# Reading a nanobody interface with TfoX

How can a nanobody grip a surface that mixes charged side chains, hydrophobic groups and polar backbone? This site on the competence protein TfoX, from Bacillota, spans helix, strand and loop, and any polar group buried there needs a partner to replace the water it loses. All structures here are modeled, so every effect on binding is a prediction rather than a measurement.

Target sequence, possibly a single domain: MATKRETLEQLLDRLTPHADVSFRAMMGEYVLYCGGKVVGGLYDGRLLVKPVAAACAMLPEAPLELSYDGAKPMLRVPFELPGETLAALFTAVADALPEPKKRRE

Starting nanobody: AVQLQASGGGFVQPGGSLRLSCAASGFDYEYLPMGWFRQAPGKEREFVSYISQLGSKTYYADSVKGRFTISRDNSKNTVYLQMNSLRAEDTATYYCAKAKRSSSIYSESDYDYWGQGTQVTVSS

Co-folded model of the target and the binder:
């Protein structure tokens, strides 16, 4: 079970012009950050994001899937969406999440 | 706490070389898109170089092209600036910073975290 590095590279090429997207490699998969917040990941080649209300509203047809057995369900995002649309989605997810500012020192 | 630590500055004669390092710590993520800026006394901070998260894209100010090389070591979460053929006009405090987006890299406002800087002095 793994995500190819090429999949991450293609995604980042589409996202980084439009949004502050970063990643961490973890056990053959990738955790994805937007604005310093965890918004989702790449799991077994699938792009999954946290199912916040704004994201679900943007993708009402998208299924919920597990990143791994026992994980909370996440929203499966179509890879073929335009980069600006993916960036808007990632930004909407990040905006719904708590600020990480209390550890800035 | 999130920190960018620039180091490797010093005194060097014209034509000499220095290697600057920028080590990142306290970030929950890896492979930061990074830039180098410099500021001479009485001048505004200016763009020097940029490297993308994966190292696949690099950009340089015209004044340093061919003399400076930006690189990264993914295993150390560190970005380097190799400065060769140094000139008096390269004298400045050098700062590393984390970029926000790959489409806008040339201005201070394109960067959201900054290192403290390291002094480079080129003098005969």
């Amino acid at each position: 079970m793994a995500t190819k590095r090429e999949t991450l590279e293609q995604l980042l090429d589409r996202l980084t012009p439009h949004a502050d997207v970063s990643f961490r490699a973890m056990m053959g998969e990738y955790v994805l950050y937007c604005g310093g917040k965890v918004v989702g990941g790449l799991y077994d080649g699938r792009l999954l994001v946290k199912p916040v209300a704004a994201a679900c509203a943007m993708l009402p047809e998208a299924p919920l899937e597990l990143s791994y057995d026992g994980a909370k369900p996440m929203l499966r995002v179509p890879f073929e969406l335009p980069g600006e649309t993916l960036a808007a989605l990632f930004t909407a997810v990040a905006d719904a999440l708590p600020e990480p500012k209390k550890r800035r020192e | 706490a999130v920190q960018l630590q620039a180091s490797g500055g010093g005194f060097v004669q014209p034509g000499g070389s220095l290697r600057l390092s920028c080590a990142a710590s306290g970030f929950d993520y890896e492979y930061l898109p990074m830039g180098w800026f410099r500021q001479a006394p009485g001048k505004e901070r200016e763009f020097v170089s940029y490297i993308s998260q994966l190292g696949s894209k690099t950009y340089y100010a015209d004044s340093v092209k061919g003399r400076f090389t930006i690189s990264r070591d993914n295993s150390k979460n560190t970005v380097y600036l190799q400065m060769n053929s140094l000139r008096a006009e390269d004298t400045a405090t050098y700062y590393c910073a984390k970029a926000k987006r790959s489409s806008s890299i040339y201005s201070e406002s394109d960067y959201d975290y900054w290192g403290q800087g390291t002094q480079v002095t080129v003098s005969s």

Numbering runs sequentially along each chain, without an antibody scheme. CDR1, CDR2 and CDR3 are the binder's recognition loops. Each variant is made from and compared with the parent sequence, the best design so far.

## Variant 1: Y29E, K100R

Problem: In CDR1, Tyr29 rests against target Ser22 and Tyr33, while Lys100 in CDR3 grazes target Ala19 and Asp20. What do glutamate and arginine do here?

Solution: The variant is predicted to bind more tightly and becomes the parent sequence. Both new residues keep the same partners, and binder Asp28 loses a backbone hydrogen bond to target Tyr33. These contacts do not explain the gain.

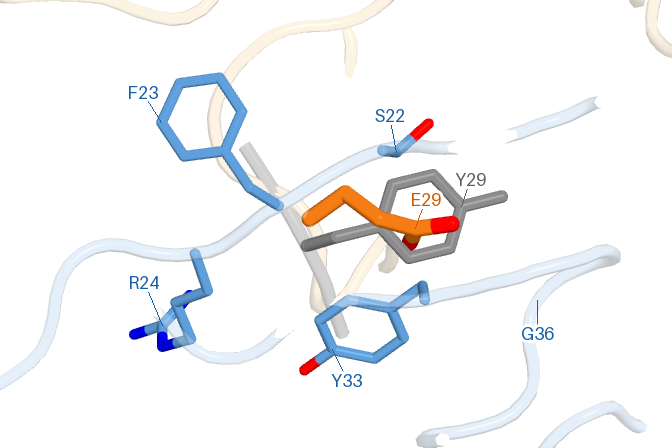
Y29E near target Ser22 and Tyr33, with the old side chain gray, the new one orange and target residues blue. In every panel, a dashed line is a polar contact in that particular model; the text follows the consensus of the predictions, so the two can differ.

## Variant 2: S104G, Y106G

Problem: Neither Ser104 nor Tyr106 in CDR3 touches the target consistently. Does replacing both with glycine matter?

Solution: Predicted affinity is far lower, and no reliable binding arrangement emerges. Glycine may loosen the loop, at least in this sequence background.

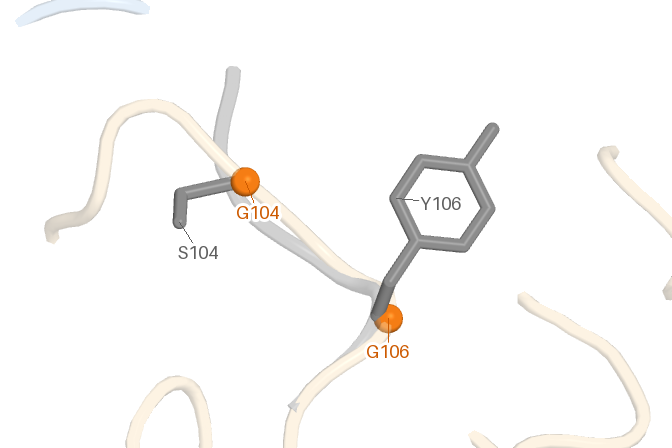
S104G and Y106G laid onto the parent's pose, with no target residue close enough to draw.

## Variant 3: D28L, E29L, E30D, P33A

Problem: In CDR1, Asp28 contacts target Arg24 and Tyr33, Glu29 meets target Ser22 and Tyr33, and Pro33 skims that serine. Binder Glu30 pairs backbones with target Phe23 and leans on Arg24. What follows from changing all four?

Solution: The mutations are predicted to destabilize the complex greatly. The binder has no dependable placement, perhaps because CDR1 no longer fits the target strand, but no single mutation can be blamed.

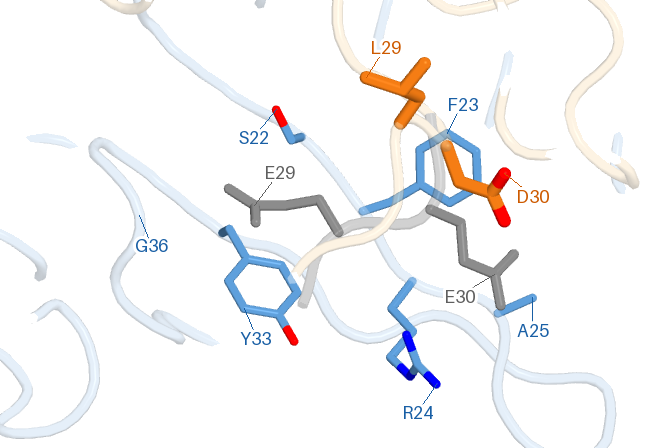
E30D and E29L laid onto the parent's pose, near target Ser22, Phe23 and Arg24.

## Variant 4: D28E, E29Y

Problem: Binder Asp28 makes a backbone hydrogen bond to target Arg24 and, like binder Glu29, touches target Tyr33. What if the first grows longer and the second reverts to tyrosine?

Solution: This variant is predicted to bind much more weakly, with its position uncertain. Tyr29 is accommodated in the starting design, so suspicion falls on Glu28 or the combination.

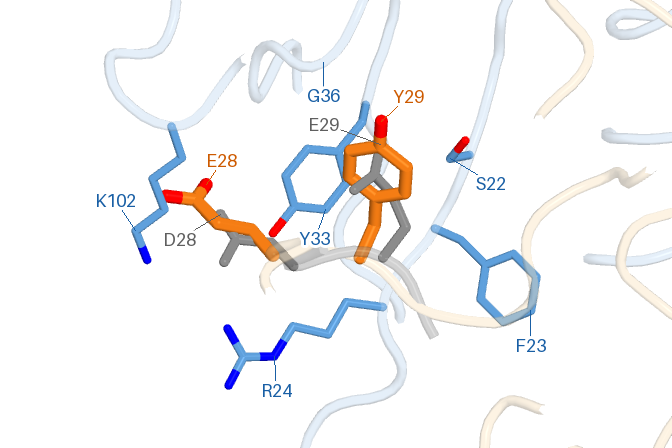
E29Y and D28E near target Ser22, Arg24 and Tyr33.

## Variant 5: L32P, S104G, Y106G, D110N

Problem: Leu32 in CDR1 and Ser104, Tyr106 and Asp110 in CDR3 all lack steady target contacts. How does the glycine pair fare alongside a proline and an asparagine?

Solution: Predicted affinity is higher, and all four mutations enter the parent sequence. None makes a lasting contact itself. Binder Gln53 shifts its hydrogen bond from the backbone of target Val21 to that of Phe23, which binder Tyr31 stops touching. Binder Val2 and Arg100 settle against target Arg103 and Asp20, respectively. Since the glycines alone are unfavorable, L32P, D110N or both probably compensate, perhaps through loop shape.

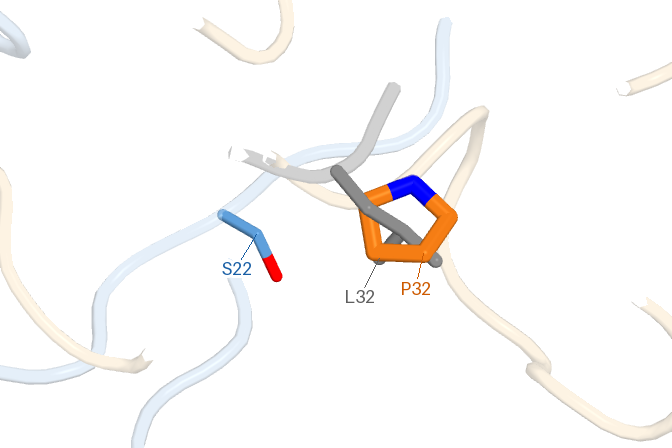
L32P near target Ser22.

## Variant 6: E29Y, L54F, R100K, S103R

Problem: Binder Glu29 now forms a salt bridge with target Arg103, and Leu54 in CDR2 nestles against target Glu9, Leu12 and Phe23. In CDR3, Arg100 touches target Asp20 and Ser103 hydrogen-bonds to the backbone of target Pro17. How does the site respond to these four replacements?

Solution: The complex is predicted to be strongly destabilized, with no well-defined arrangement. The lost salt bridge or added bulk at binder positions 54 and 103 could be responsible.

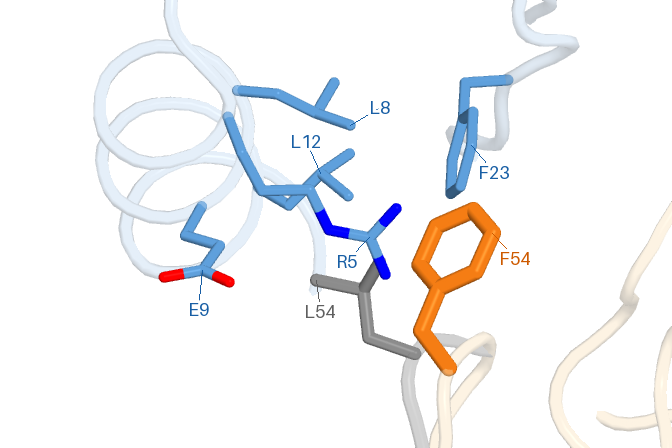
L54F laid onto the parent's pose, near target Glu9, Leu12 and Phe23.

## Variant 7: E30W, Y113I

Problem: Binder Glu30 hydrogen-bonds to the target backbone at Phe23 and Ala25 and lies against Arg24. Tyr113 in CDR3 touches target Arg103. What do tryptophan and isoleucine change?

Solution: The variant is predicted to bind more weakly. Trp30 turns toward target Ser22 and Tyr33, binder Tyr31 takes over the backbone pairing with target Phe23, and Ile113 makes no steady contact. CDR1 appears to slip along the strand, though either mutation could carry the cost.

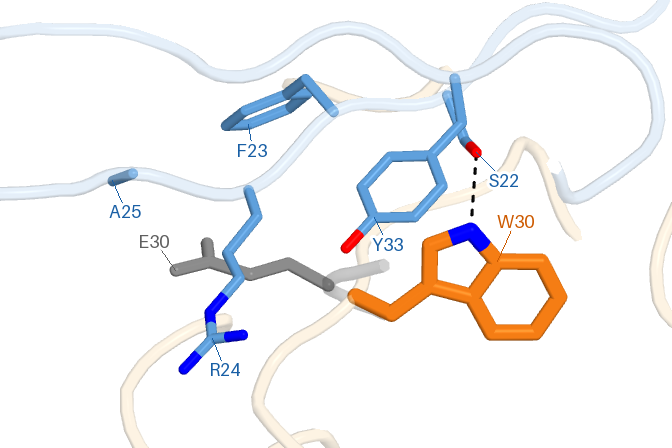
E30W near target Ser22, Phe23 and Tyr33.

## Variant 8: E29Y, S102A

Problem: Binder Glu29 pairs with target Arg103, while Ser102 in CDR3 hydrogen-bonds to target Thr16 through both backbone and hydroxyl. What happens with tyrosine and alanine?

Solution: Predicted affinity is lower. Tyr29 still touches target Ser22 and Tyr33 but cannot form the salt bridge. Ala102 keeps the backbone pairing but lacks the hydroxyl's bonds. Either polar loss could account for the decline.

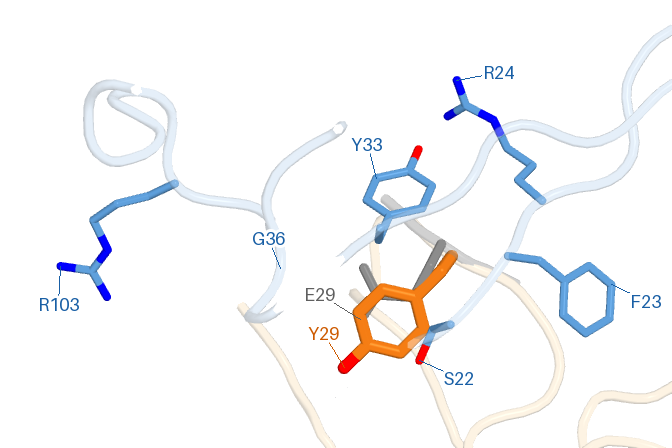
E29Y near target Ser22, Tyr33 and Arg103.

## Variant 9: L54Y, A99Y

Problem: Binder Leu54 sits between the target helix and Phe23, and Ala99 in CDR3 just reaches target Asp20. What is the effect of a tyrosine at each?

Solution: Together they are predicted to destabilize the complex severely. The binder docks differently, with Tyr54 hydrogen-bonding to target Arg5 and Asp13, and Tyr99 to the backbone of target Pro17. The rings may not fit the earlier arrangement, and new hydrogen bonds need not repay its loss.

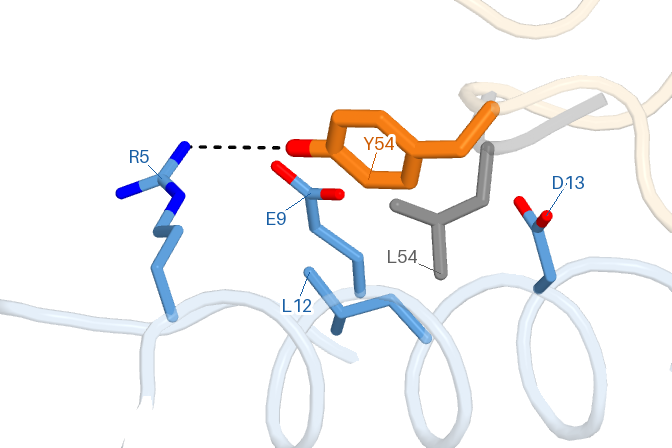
L54Y near target Arg5, Glu9, Leu12 and Asp13, with the parent laid onto the variant's pose.

## Variant 10: D28F, Q53G, R100I, S102N

Problem: Binder Asp28, Gln53 and Ser102 hydrogen-bond to target Tyr33, Phe23 and Thr16, respectively, and binder Arg100 lies against target Asp20. What comes of mutating all three loops?

Solution: Predicted affinity is much lower, and the binder cannot be placed with confidence. Disturbing polar contacts across the site is a plausible cause, although the individual effects cannot be separated.

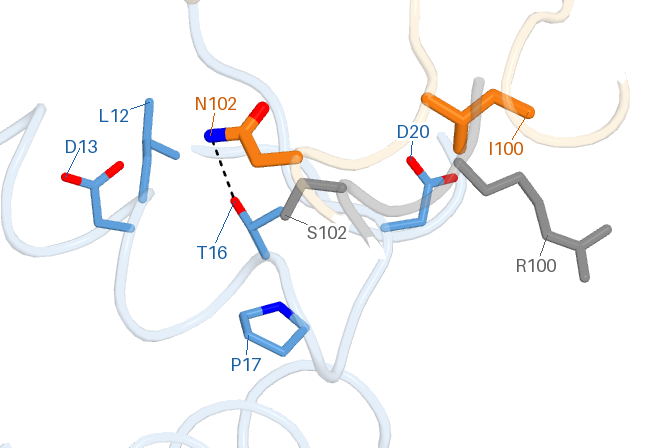
S102N and R100I near target Thr16, Pro17 and Asp20.

## Variant 11: E30I, Y113E

Problem: Binder Glu30 runs along target Phe23 to Ala25, and binder Tyr113 meets target Arg103. How do a branched hydrophobic residue and an acid compare?

Solution: The nanobody is predicted to bind far more weakly and finds no convincing orientation. Isoleucine cannot supply glutamate's side-chain hydrogen bond, and losing the Tyr113 ring may add to the cost.

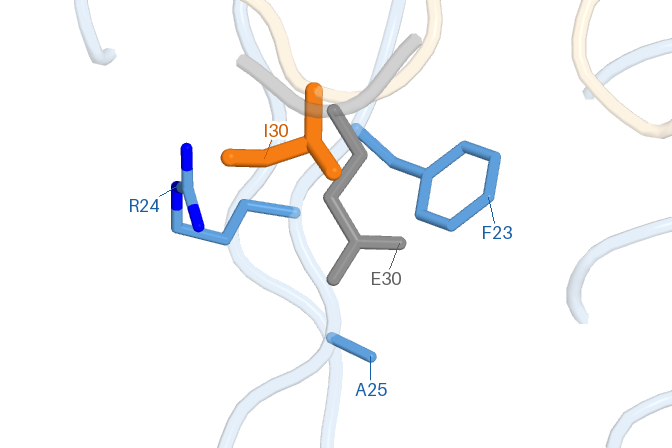
E30I laid onto the parent's pose, near target Phe23, Arg24 and Ala25.

## Variant 12: R100S, S102A

Problem: Binder Arg100 touches target Asp20, and binder Ser102 bonds to target Thr16. What happens when both side chains shrink?

Solution: A large destabilization is predicted, leaving the binding geometry unresolved. Variant 8 retains a defined interface with Ala102, which suggests that losing the long, positive side chain at position 100 contributes here.

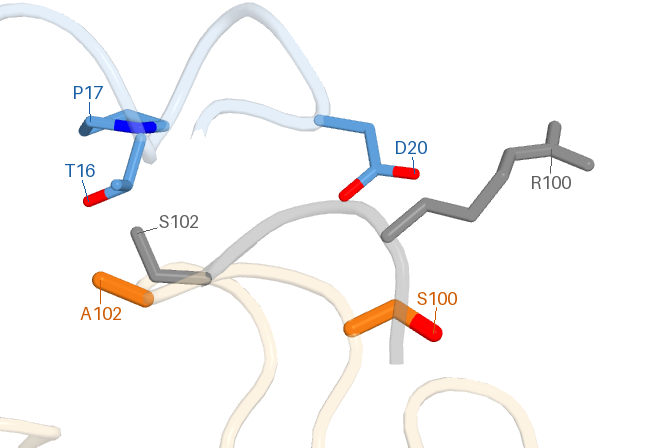
S102A and R100S near target Thr16, Pro17 and Asp20.

## Variant 13: E30K, Q53L, S102L, Y113E

Problem: Binder Glu30 and Gln53 bond to the backbone of target Phe23. Binder Ser102 and Tyr113 engage target Thr16 and Arg103, respectively. What results from a charge reversal, two leucines and a new acid?

Solution: Predicted affinity is far lower. In an altered pose, Lys30 forms a salt bridge with target Asp20, Leu53 lies on the target helix, and Leu102 and Glu113 have no steady partners. The new contacts apparently cannot replace the original hydrogen bonds.

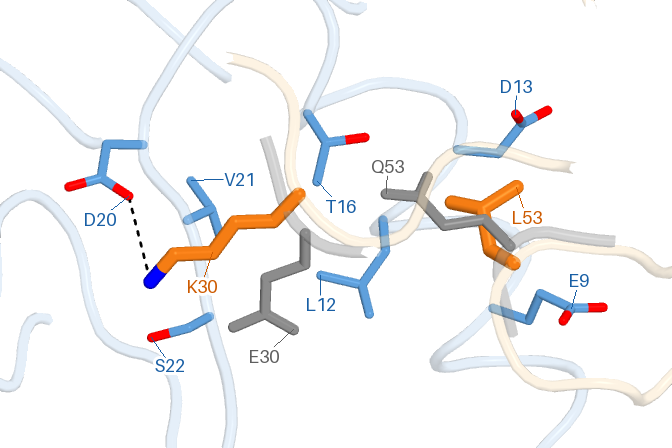
E30K and Q53L near target Glu9, Leu12 and Asp20, with the parent laid onto the variant's pose.

## Variant 14: D28N, D112E

Problem: Binder Asp28 bonds to target Arg24 and Tyr33, while Asp112 in CDR3 sits near the like charge of target Asp20. Do an amide and a longer acid shift the balance?

Solution: Predicted affinity is essentially unchanged, so the parent sequence stays. Asn28 keeps the backbone bond to target Arg24 and touches Tyr33 without hydrogen-bonding to it. Glu112 still faces a like charge, and binder Val2 and Tyr113 leave target Arg103. Size may matter more than charge at position 28.

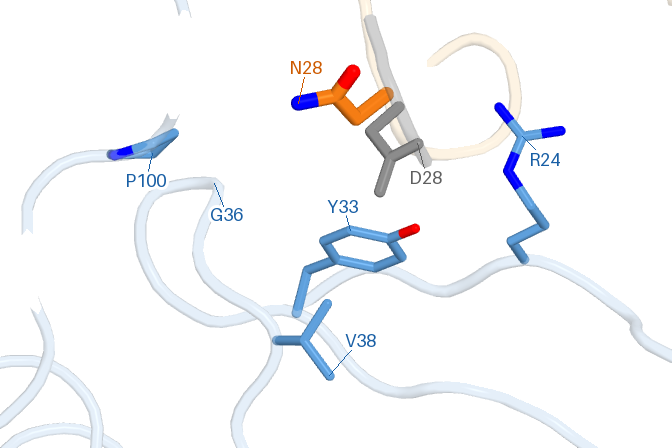
D28N near target Arg24 and Tyr33.

## Variant 15: D28E, E29Y, S102A, S103Y

Problem: Binder Asp28 and Glu29 both touch target Tyr33, while binder Ser102 and Ser103 bond to target Thr16 and Pro17. What if both pairs change?

Solution: This variant is predicted to bind much more weakly, with no trustworthy placement. It contains the mutations of variants 4 and 8, which may be explanation enough, so the role of S103Y is unknown.

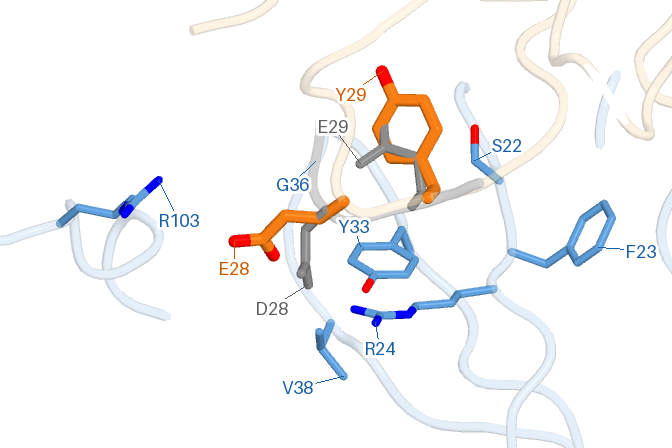
E29Y and D28E near target Arg24, Tyr33 and Arg103.

## Variant 16: Y31I, R100K

Problem: Tyr31 in CDR1 now has no consistent target contact, and binder Arg100 rests on target Asp20. What do isoleucine and a return to lysine bring?

Solution: The pair is predicted to stabilize the complex and joins the parent sequence. Ile31 has no steady partner, and Lys100 keeps the contact with target Asp20. Binder Glu29 and Ser56 gain hydrogen bonds to target Ser22 and Glu9, respectively, while binder Tyr113 leaves target Arg103. The benefit may come indirectly from loop adjustments, and neither mutation can be credited alone.

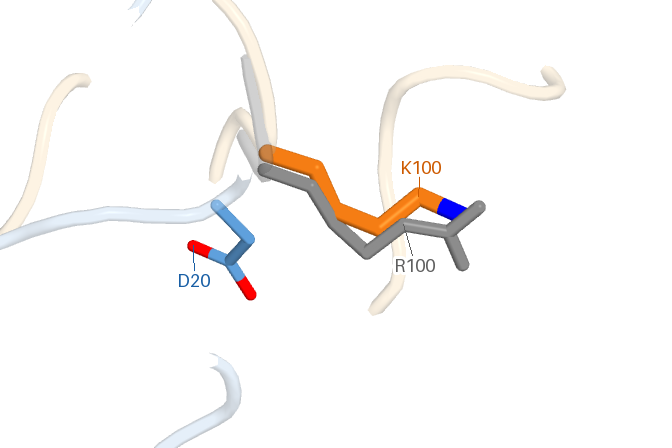
R100K near target Asp20.

## Variant 17: E30V, S103T

Problem: Binder Glu30 contacts target Phe23, Arg24 and Ala25, and binder Ser103 bonds to the backbone of target Pro17. How do beta-branched replacements fare?

Solution: Predicted affinity is lower, and neither mutation is kept. Thr103 preserves serine's contacts. Val30 retains the backbone pairing with target Phe23 but loses Arg24 and Ala25, making it the likelier cause.

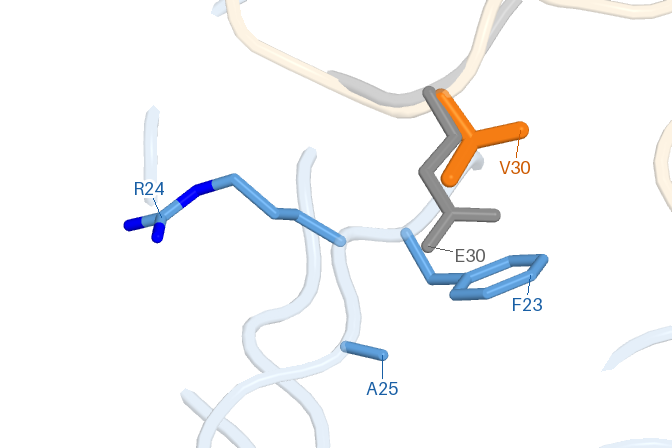
E30V near target Phe23, Arg24 and Ala25.

## The resulting design and what TfoX asks of a binder

Variant 16 is the best overall, differing from the start by Y29E, Y31I, L32P, S104G, Y106G and D110N. It is predicted to bind far more tightly than the starting nanobody, through a confidently modeled interface.

Final sequence: AVQLQASGGGFVQPGGSLRLSCAASGFDEEIPPMGWFRQAPGKEREFVSYISQLGSKTYYADSVKGRFTISRDNSKNTVYLQMNSLRAEDTATYYCAKAKRSSGIGSESNYDYWGQGTQVTVSS

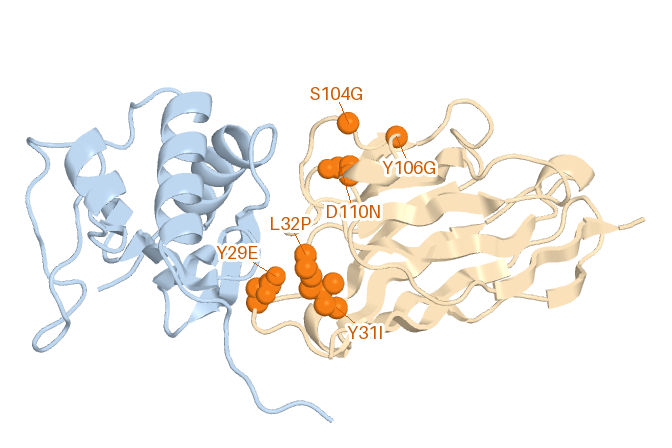
The final complex, with the target pale blue, the binder pale orange and side chains that differ from the start as orange spheres.

The predictions favor a polar CDR1 lying along the target strand. That means a short Asp or Asn at binder position 28, Glu29 beside target Ser22 and Tyr33, and Glu30 bonding to the target backbone at Phe23 and Ala25. In CDR2, they favor Gln53 for its bond to the same strand and a moderately sized hydrophobic Leu54 against target Leu12 and Phe23. Nearby, binder Ser56 and Lys57 meet target Glu9 and Asp13.

In CDR3, the favored pattern places Lys98 and a Lys or Arg at position 100 beside target Asp20. Binder Arg101 covers the target loop from Pro17 to Ala19, while the small hydroxyl residues Ser102 and Ser103 bond to target Thr16 and Pro17.

The predictions argue against hydrophobic or positive residues at binder position 30, larger ones at 28, aromatic rings at 54 and loss of the serine at 102, although each was tested only alongside other mutations. Residues without direct contacts also need care: glycines at 104 and 106 are disfavored as a lone pair, yet belong to the best predicted design when Pro32 and Asn110 accompany them.